A binding site that mixes oily patches, charged side chains and exposed backbone poses a chemical problem: how do you cover the oily parts without leaving polar groups buried and unpartnered? Here that site belongs to an RlpA-like double-psi beta-barrel domain-containing protein from Ceratobasidium, and the binder is a 75-residue minibinder.

Target: MFSKVFAVATALVGAGSMLTGAAALPANITESAIAARAIDPAGTHTGQLTYFEIGLGACGWWNRNDEWVAAISHELYDNYPGYAGGNPNNNPVCGRTASITYGGKTITVGIVDRCEGCALWDVDLSPSAFQQFAPLASGRLYGATWHFN

Starting binder: MSDFDFEKFVESIDIEFEGDKVEVDVELKKPLTDDEILLLISSVKEWIKKNYPKYENKPAFVEEIEGNRLTFILR

Structure prediction before any mutation:
């Protein structure tokens, strides 16, 4: 009884039945690609800390090495919810803060930049922010935790 | 401003240009203080800016400091 109805509906939806015309796989591929671009920023993340000498950041601001600011990974920046691409200055992440914990110490930094060389949850700190956790000669710190505020 | 004393602190420096980024690999003669690390990085950036203007104002990402090796990337 239901098999005839399901066979017709299944055939229309995609179990080998093809919608004719313009080689229409784009809806499924497009929806998948759109979903894959959004990364949920919520919760607590674990990553490595590095530092960078400040310049003109992706958010369009000039910051100094003595400000407590950070860059997030390019993957998180580019796929941040509500970011449409185009002008990098228009990312909703710009001006958010994050609380970062390492070695039992927690600081708050402002997000101002995009890190091309970072893994997804790594954070690239201003030198002054990094120095709250370790001397600059440490280079890279492992196992920091952080969350957006 | 003070110039960084490369002859005192640097054994060798290799600069590699790859499209939009520059990788800088420094072999040090001795460990640097935090202020010396920052001065080294800014001094190399100024040299790059003078000789390769298309990379001016790029932030320097410190990739590694291990023993006497310091690697950073302009991106």
């Amino acid at each position: 009884m239901f098999s005839k109805v399901f066979a017709v509906a299944t055939a229309l939806v995609g179990a080998g039945s093809m919608l004719t015309g313009a080689a229409a796989l784009p809806a499924n591929i497009t929806e998948s690609a759109i979903a894959a671009r959004a990364i949920d920023p919520a919760g607590t993340h674990t990553g490595q800390l590095t530092y960078f000498e400040i310049g003109l950041g992706a958010c369009g601001w000039w910051n100094r090495n003595d400000e407590w600011v950070a860059a997030i990974s390019h993957e998180l920046y580019d796929n941040y919810p509500g970011y449409a691409g185009g002008n990098p200055n228009n990312n909703p992440v710009c001006g958010r803060t994050a609380s970062i914990t390492y070695g039992g110490k927690t600081i708050t930094v402002g997000i101002v930049d995009r890190c091309e060389g970072c893994a997804l949850w790594d954070v690239d700190l201003s030198p002054s922010a990094f120095q709250q956790f370790a001397p600059l000669a440490s280079g890279r710190l492992y196992g920091a935790t952080w969350h957006f505020n | 401003m003070s110039d960084f004393d490369f002859e005192k602190f640097v054994e060798s420096i290799d600069i590699e240009f790859e499209g939009d980024k520059v990788e800088v690999d420094v072999e040090l003669k001795k460990p640097l203080t935090d202020d010396e690390i920052l001065l080294l990085i800014s001094s190399v950036k100024e040299w790059i800016k003078k000789n390769y203007p298309k990379y001016e104002n790029k932030p320097a990402f410190v990739e590694e400091i291990e023993g006497n090796r310091l690697t950073f990337i302009l991106r």

All structures and binding changes here are computed predictions, not measurements. The binder meets the target mainly through its first helix and third strand. Each mutant is compared with the parent, meaning the best design so far.

Problem: Does R75F improve the binder's predicted affinity?

Solution: No, predicted affinity drops. R75, the binder's last residue, rests against the target's E116, and the mutant has no reliable pose. Phenylalanine removes a positive charge that probably suits this acidic neighborhood.

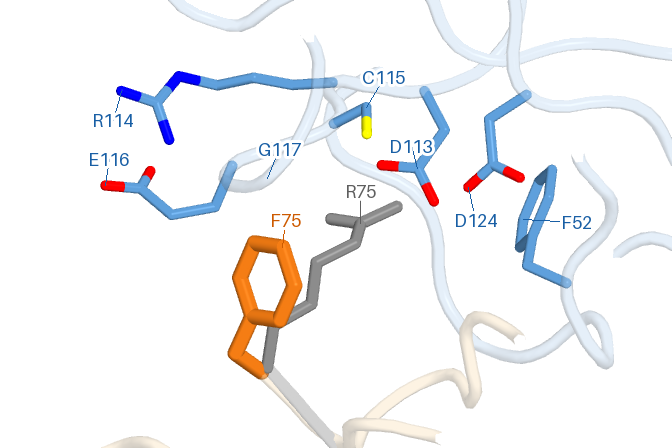
R75F overlaid on the parent's pose near the target's D113, E116 and D124, with the old side chain gray, the new one orange and target residues blue. The close-ups each come from a single predicted structure, whose polar contacts are dashed; the text goes by what most predictions agree on, which may be fewer bonds.

Problem: Can the P59E mutant out-bind the parent in the model?

Solution: No, it falls short. P59, in the loop before the binder's third strand, lies against the target's F52. The mutant cannot be placed with confidence, but glutamate plausibly loosens the loop and makes a poor partner for an aromatic ring.

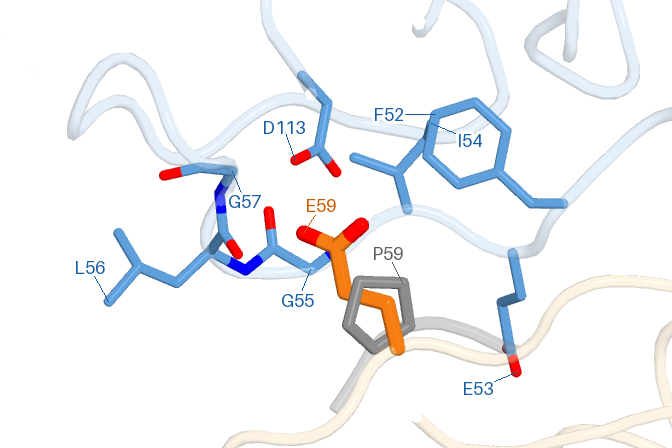
P59E on the parent's pose, beside the target's F52, E53 and G55.

Problem: How does S42A change predicted binding?

Solution: It erodes it. S42, on the binder's helix, only grazes the target's E53, and the mutant's pose is uncertain. So faint a contact does not readily explain the loss.

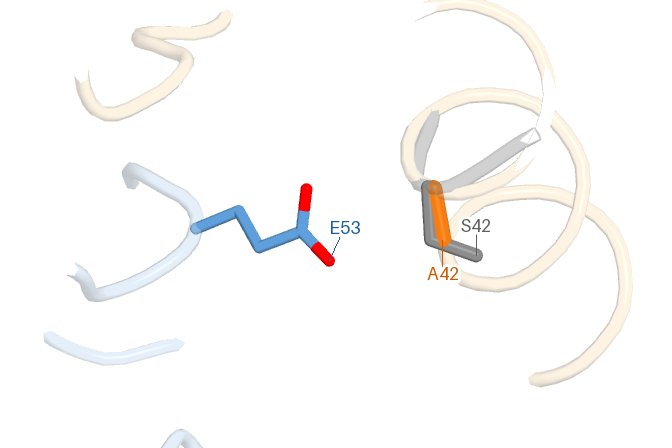
S42A on the parent's pose, with the target's E53.

Problem: Is A60P expected to hold the target more firmly than the parent does?

Solution: No, less firmly. A60, in the binder's third strand, hydrogen-bonds backbone to backbone with the target's E53. No dependable pose emerges with proline, which lacks an amide hydrogen and probably disrupts the strand pairing.

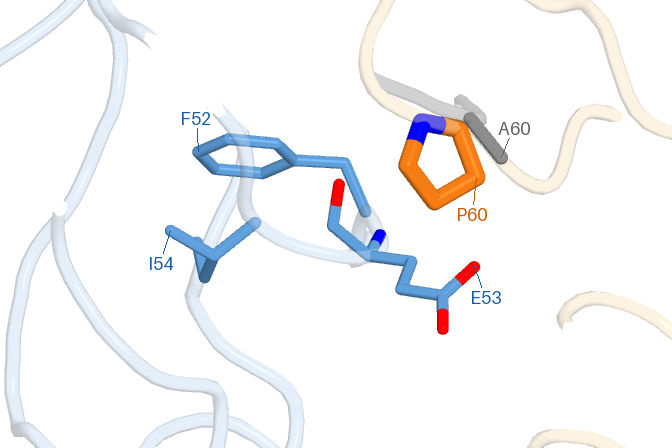
A60P on the parent's pose, near the target's F52, E53 and I54.

Problem: Does R75P raise the computed affinity?

Solution: No, it lowers it. The model cannot settle on a pose. Proline has neither the reach nor the charge that arginine offers the target's E116, and either could matter.

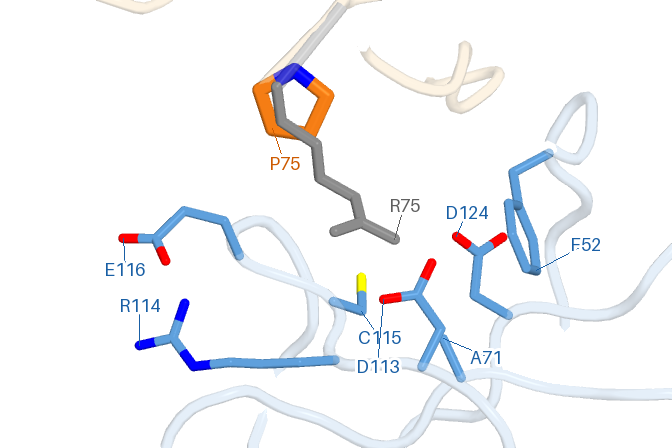
R75P on the parent's pose, near the target's D113, E116 and D124.

Problem: Can R75M beat the parent's predicted binding?

Solution: No, it does worse, again without a trustworthy pose. Methionine is long and flexible like arginine, so this third neutral replacement suggests that the charged tip is what counts near the target's E116.

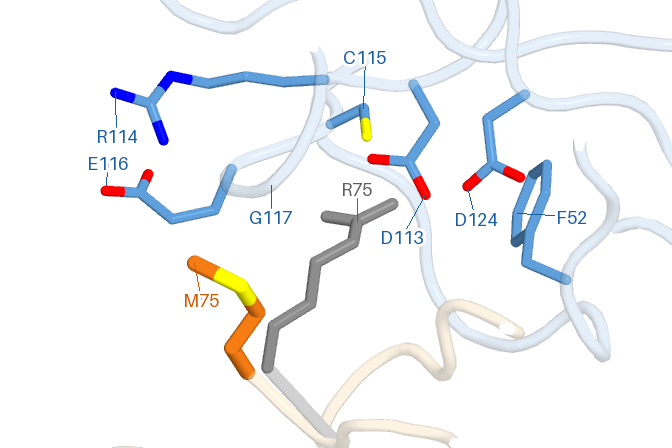
R75M on the parent's pose, near the target's R114, E116 and D124.

Problem: What does F61Y do to modelled binding?

Solution: It leaves it about as is. F61, in the binder's third strand, sits against the target's T50, C115 and D124. Tyrosine keeps the ring and adds a hydroxyl, but its pose is too uncertain to show what either touches.

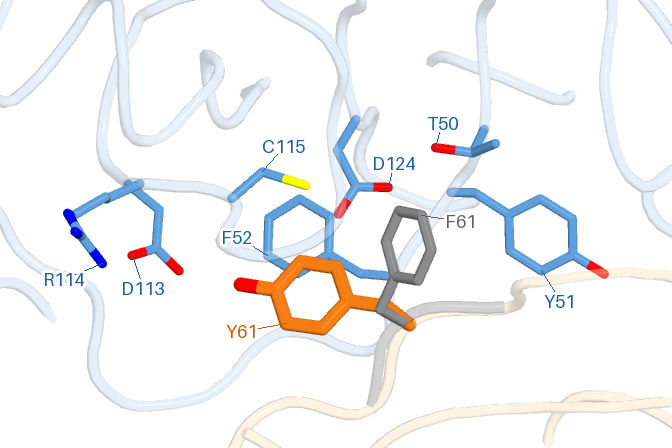
F61Y on the parent's pose, among the target's T50, C115 and D124.

Problem: Does L38P give a firmer predicted grip than the parent?

Solution: No, a weaker one. L38, on the binder's helix, nestles against the target's P127 and L136. The mutant has no clear pose; proline probably gives up that hydrophobic contact and may distort the helix too.

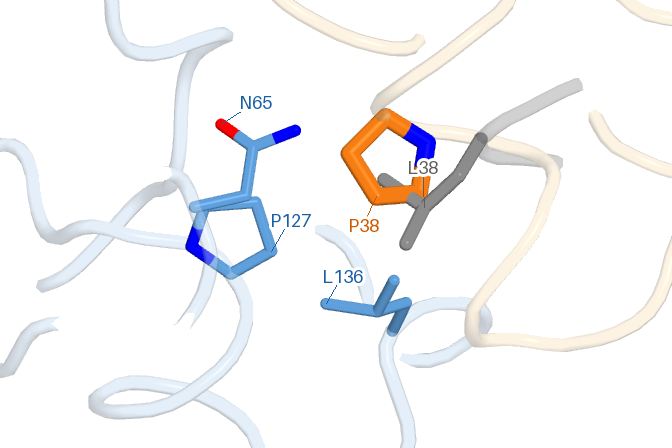
L38P with the target's N65, P127 and L136.

Problem: Does F61S improve predicted affinity?

Solution: Yes, it does. The ring's packing against the target's T50, C115 and D124 gives way to a hydrogen bond from serine to D124, while the binder's R75 leaves the target's E116. A small hydroxyl probably suits the carboxylate better than a bulky ring does. This mutant becomes the parent.

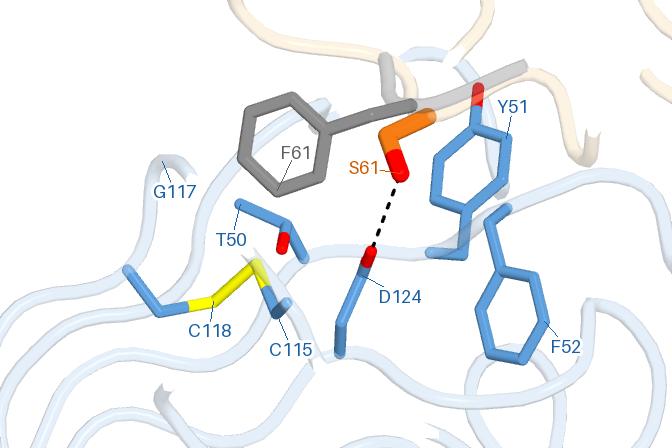
F61S with the target's T50, C115 and D124.

Problem: Can I41V out-bind this new parent in the model?

Solution: No, it roughly ties. I41, on the binder's helix, leans on the target's E53, whereas the shorter valine makes no consistent contact. The pose shifts and the binder's K45 also stops packing on E53, so these contacts appear dispensable here. The parent stays.

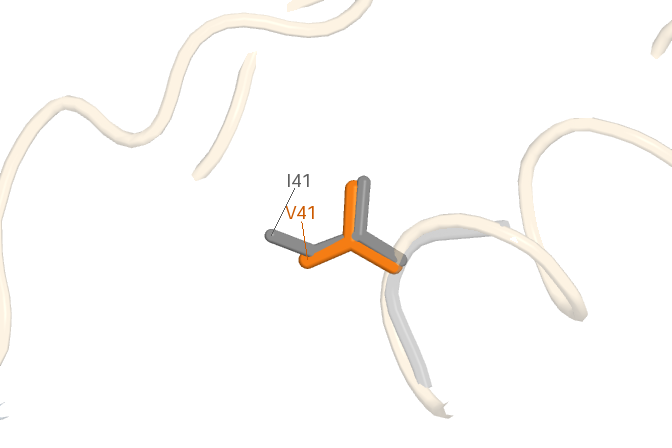
I41V, with the parent overlaid on the mutant's pose.

Problem: How does A60G affect predicted binding?

Solution: It weakens it. The backbone bond to the target's E53 disappears, and glycine merely brushes F52 and E53. The binder shifts, and its R75 loses contacts it has in this parent: a salt bridge to the target's D124 and a hydrogen bond to the R114 backbone. Glycine may leave the strand too flexible.

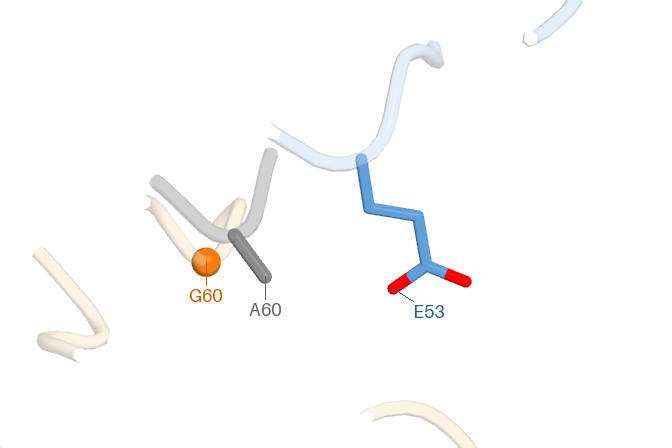
A60G beside the target's E53.

Problem: Is the target expected to be held more tightly with I37F?

Solution: No, less tightly. I37, on the binder's helix, touches the target's L136 and A137, while phenylalanine keeps only A137. Both side chains are hydrophobic, so the flat ring's shape is the likely problem.

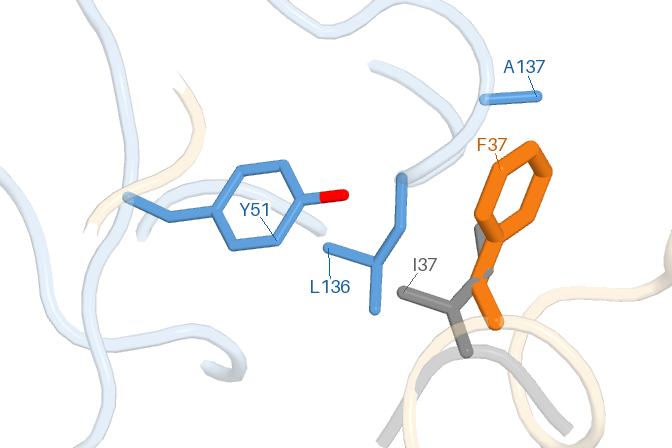
I37F with the target's Y51, L136 and A137.

Problem: Does A60V increase the computed affinity?

Solution: No, affinity drops, and the pose becomes unreliable. Valine usually suits strands, but its branched side chain may crowd the spot where alanine pairs with the backbone of the target's E53.

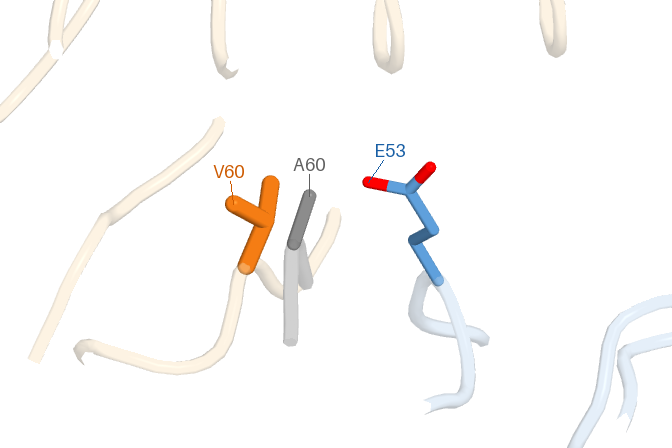
A60V beside the target's E53.

Problem: Can L38A outdo the parent's predicted binding?

Solution: No, it falls far short, with no convincing pose. Alanine is comfortable in helices, which points to leucine's packing on the target's P127 and L136 as the missing ingredient. That reading fits L38P as well.

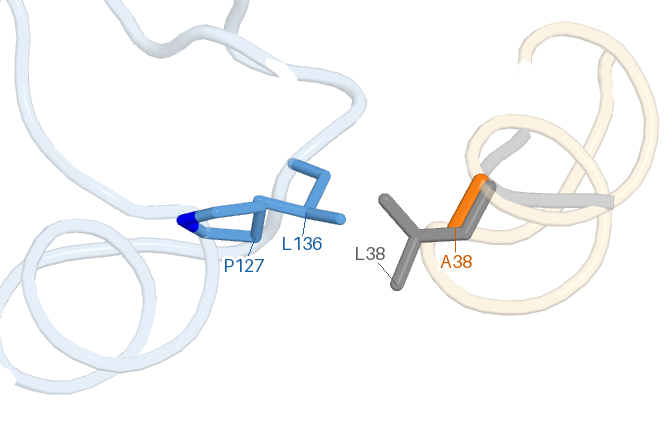
L38A on the parent's pose, facing the target's P127 and L136.

Problem: What does S42I do to predicted binding?

Solution: It boosts it greatly. Where serine hardly reaches the target's E53, isoleucine packs against it, and the binder's K45 gives up its own packing there. Glutamate has a nonpolar stem beneath its charge, which the larger side chain probably covers. This mutant, carrying F61S and S42I, becomes the parent.

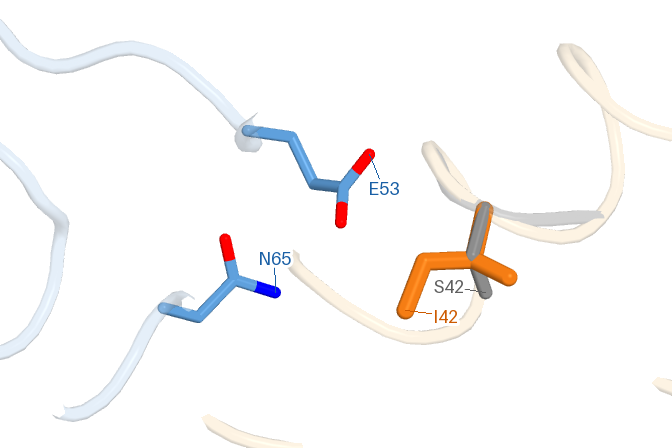
S42I near the target's E53 and N65, with the previous parent overlaid on the mutant's pose.

Problem: Does D34M leave the target more firmly bound in the model?

Solution: No, far less firmly. D34, on the binder's helix, hydrogen-bonds to the target's Q131 and the L136 backbone while resting on P135 and L136. The mutant has no credible pose, probably because methionine cannot replace those polar bonds.

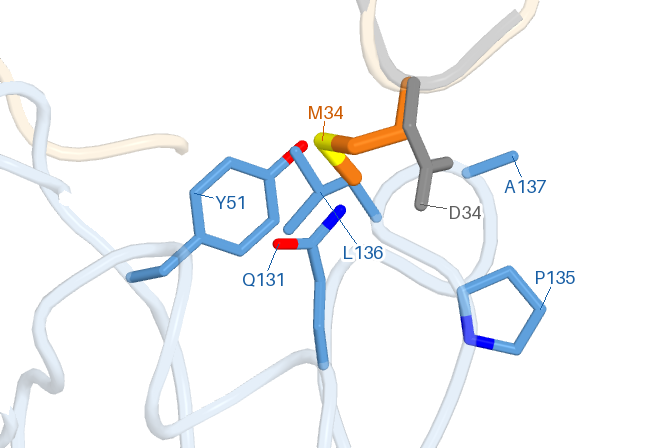
D34M on the parent's pose, near the target's Q131, P135 and L136.

Problem: Does A60G improve predicted affinity now that the parent carries S42I?

Solution: No, affinity drops sharply. Glycine keeps the backbone bond to the target's E53 this time, but the pose shifts. The binder's I37 gains contact with the target's Y51, while binder K45 loses its hydrogen bond to the target's I54 backbone. Binder N57 also loses its backbone bond to the target's L56 and its packing on W62. Alanine's methyl group may help hold this whole region in position.

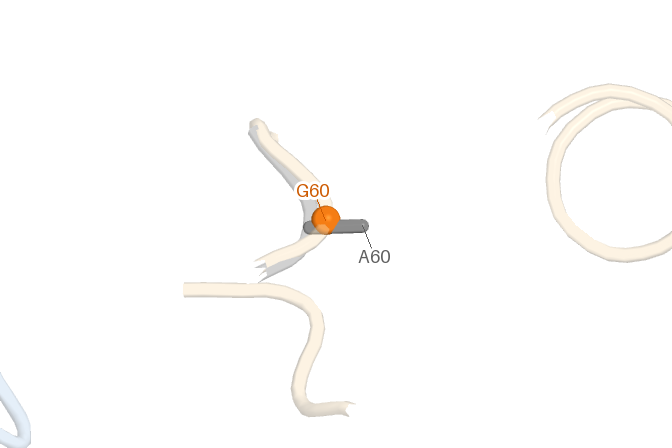
A60G, with the parent overlaid on the mutant's pose.

Problem: Can I42A out-bind the parent in the model?

Solution: No, it falls well short. Alanine scarcely reaches the target's E53, and the binder's K45 loses its hydrogen bond to the target's I54 backbone. This supports the idea that bulk at position 42 steadies the neighboring contacts.

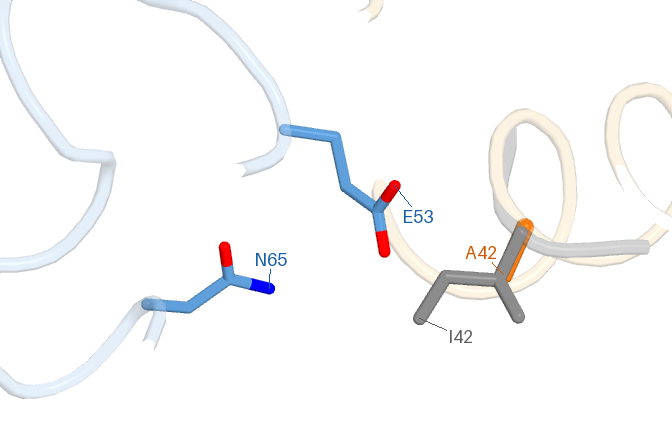
I42A with the target's E53 and N65.

The best design overall carries just F61S and S42I. It is predicted to bind far better than the starting binder, and its interface is modelled with confidence.

Final binder: MSDFDFEKFVESIDIEFEGDKVEVDVELKKPLTDDEILLLIISVKEWIKKNYPKYENKPASVEEIEGNRLTFILR

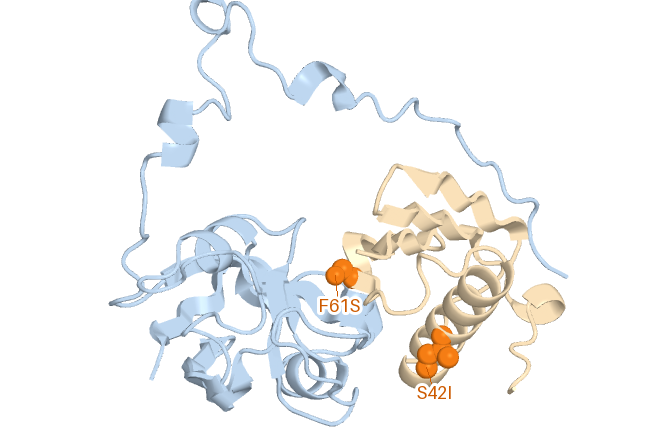
The final complex, with the target pale blue, the binder pale orange and the side chains that differ from the start as orange spheres.

So what does this target want? Along the binder's helix, the predictions favor aspartate at 34 to hydrogen-bond with the target's Q131 and L136 backbone, isoleucine at 37 and leucine at 38 to cover the patch around L136, and isoleucine at 42 against E53. Position 41 tolerates valine, at least before S42I is added.

In and around the binder's third strand, they favor proline at 59 against the target's F52, alanine at 60 pairing with the E53 backbone, and a small hydrogen-bonding serine at 61 for D124. They also favor arginine at 75, which in the final model forms salt bridges with the target's D113 and D124. The binder's I15, F17 and W47 contact the target's N-terminal stretch, and binder V62, E63 and I65 extend the strand's interface, though none of these is tested by mutation.

The predictions argue against methionine at 34, a ring at 37, alanine or proline at 38, small side chains at 42, glutamate at 59, glycine, valine or proline at 60, and neutral replacements at 75.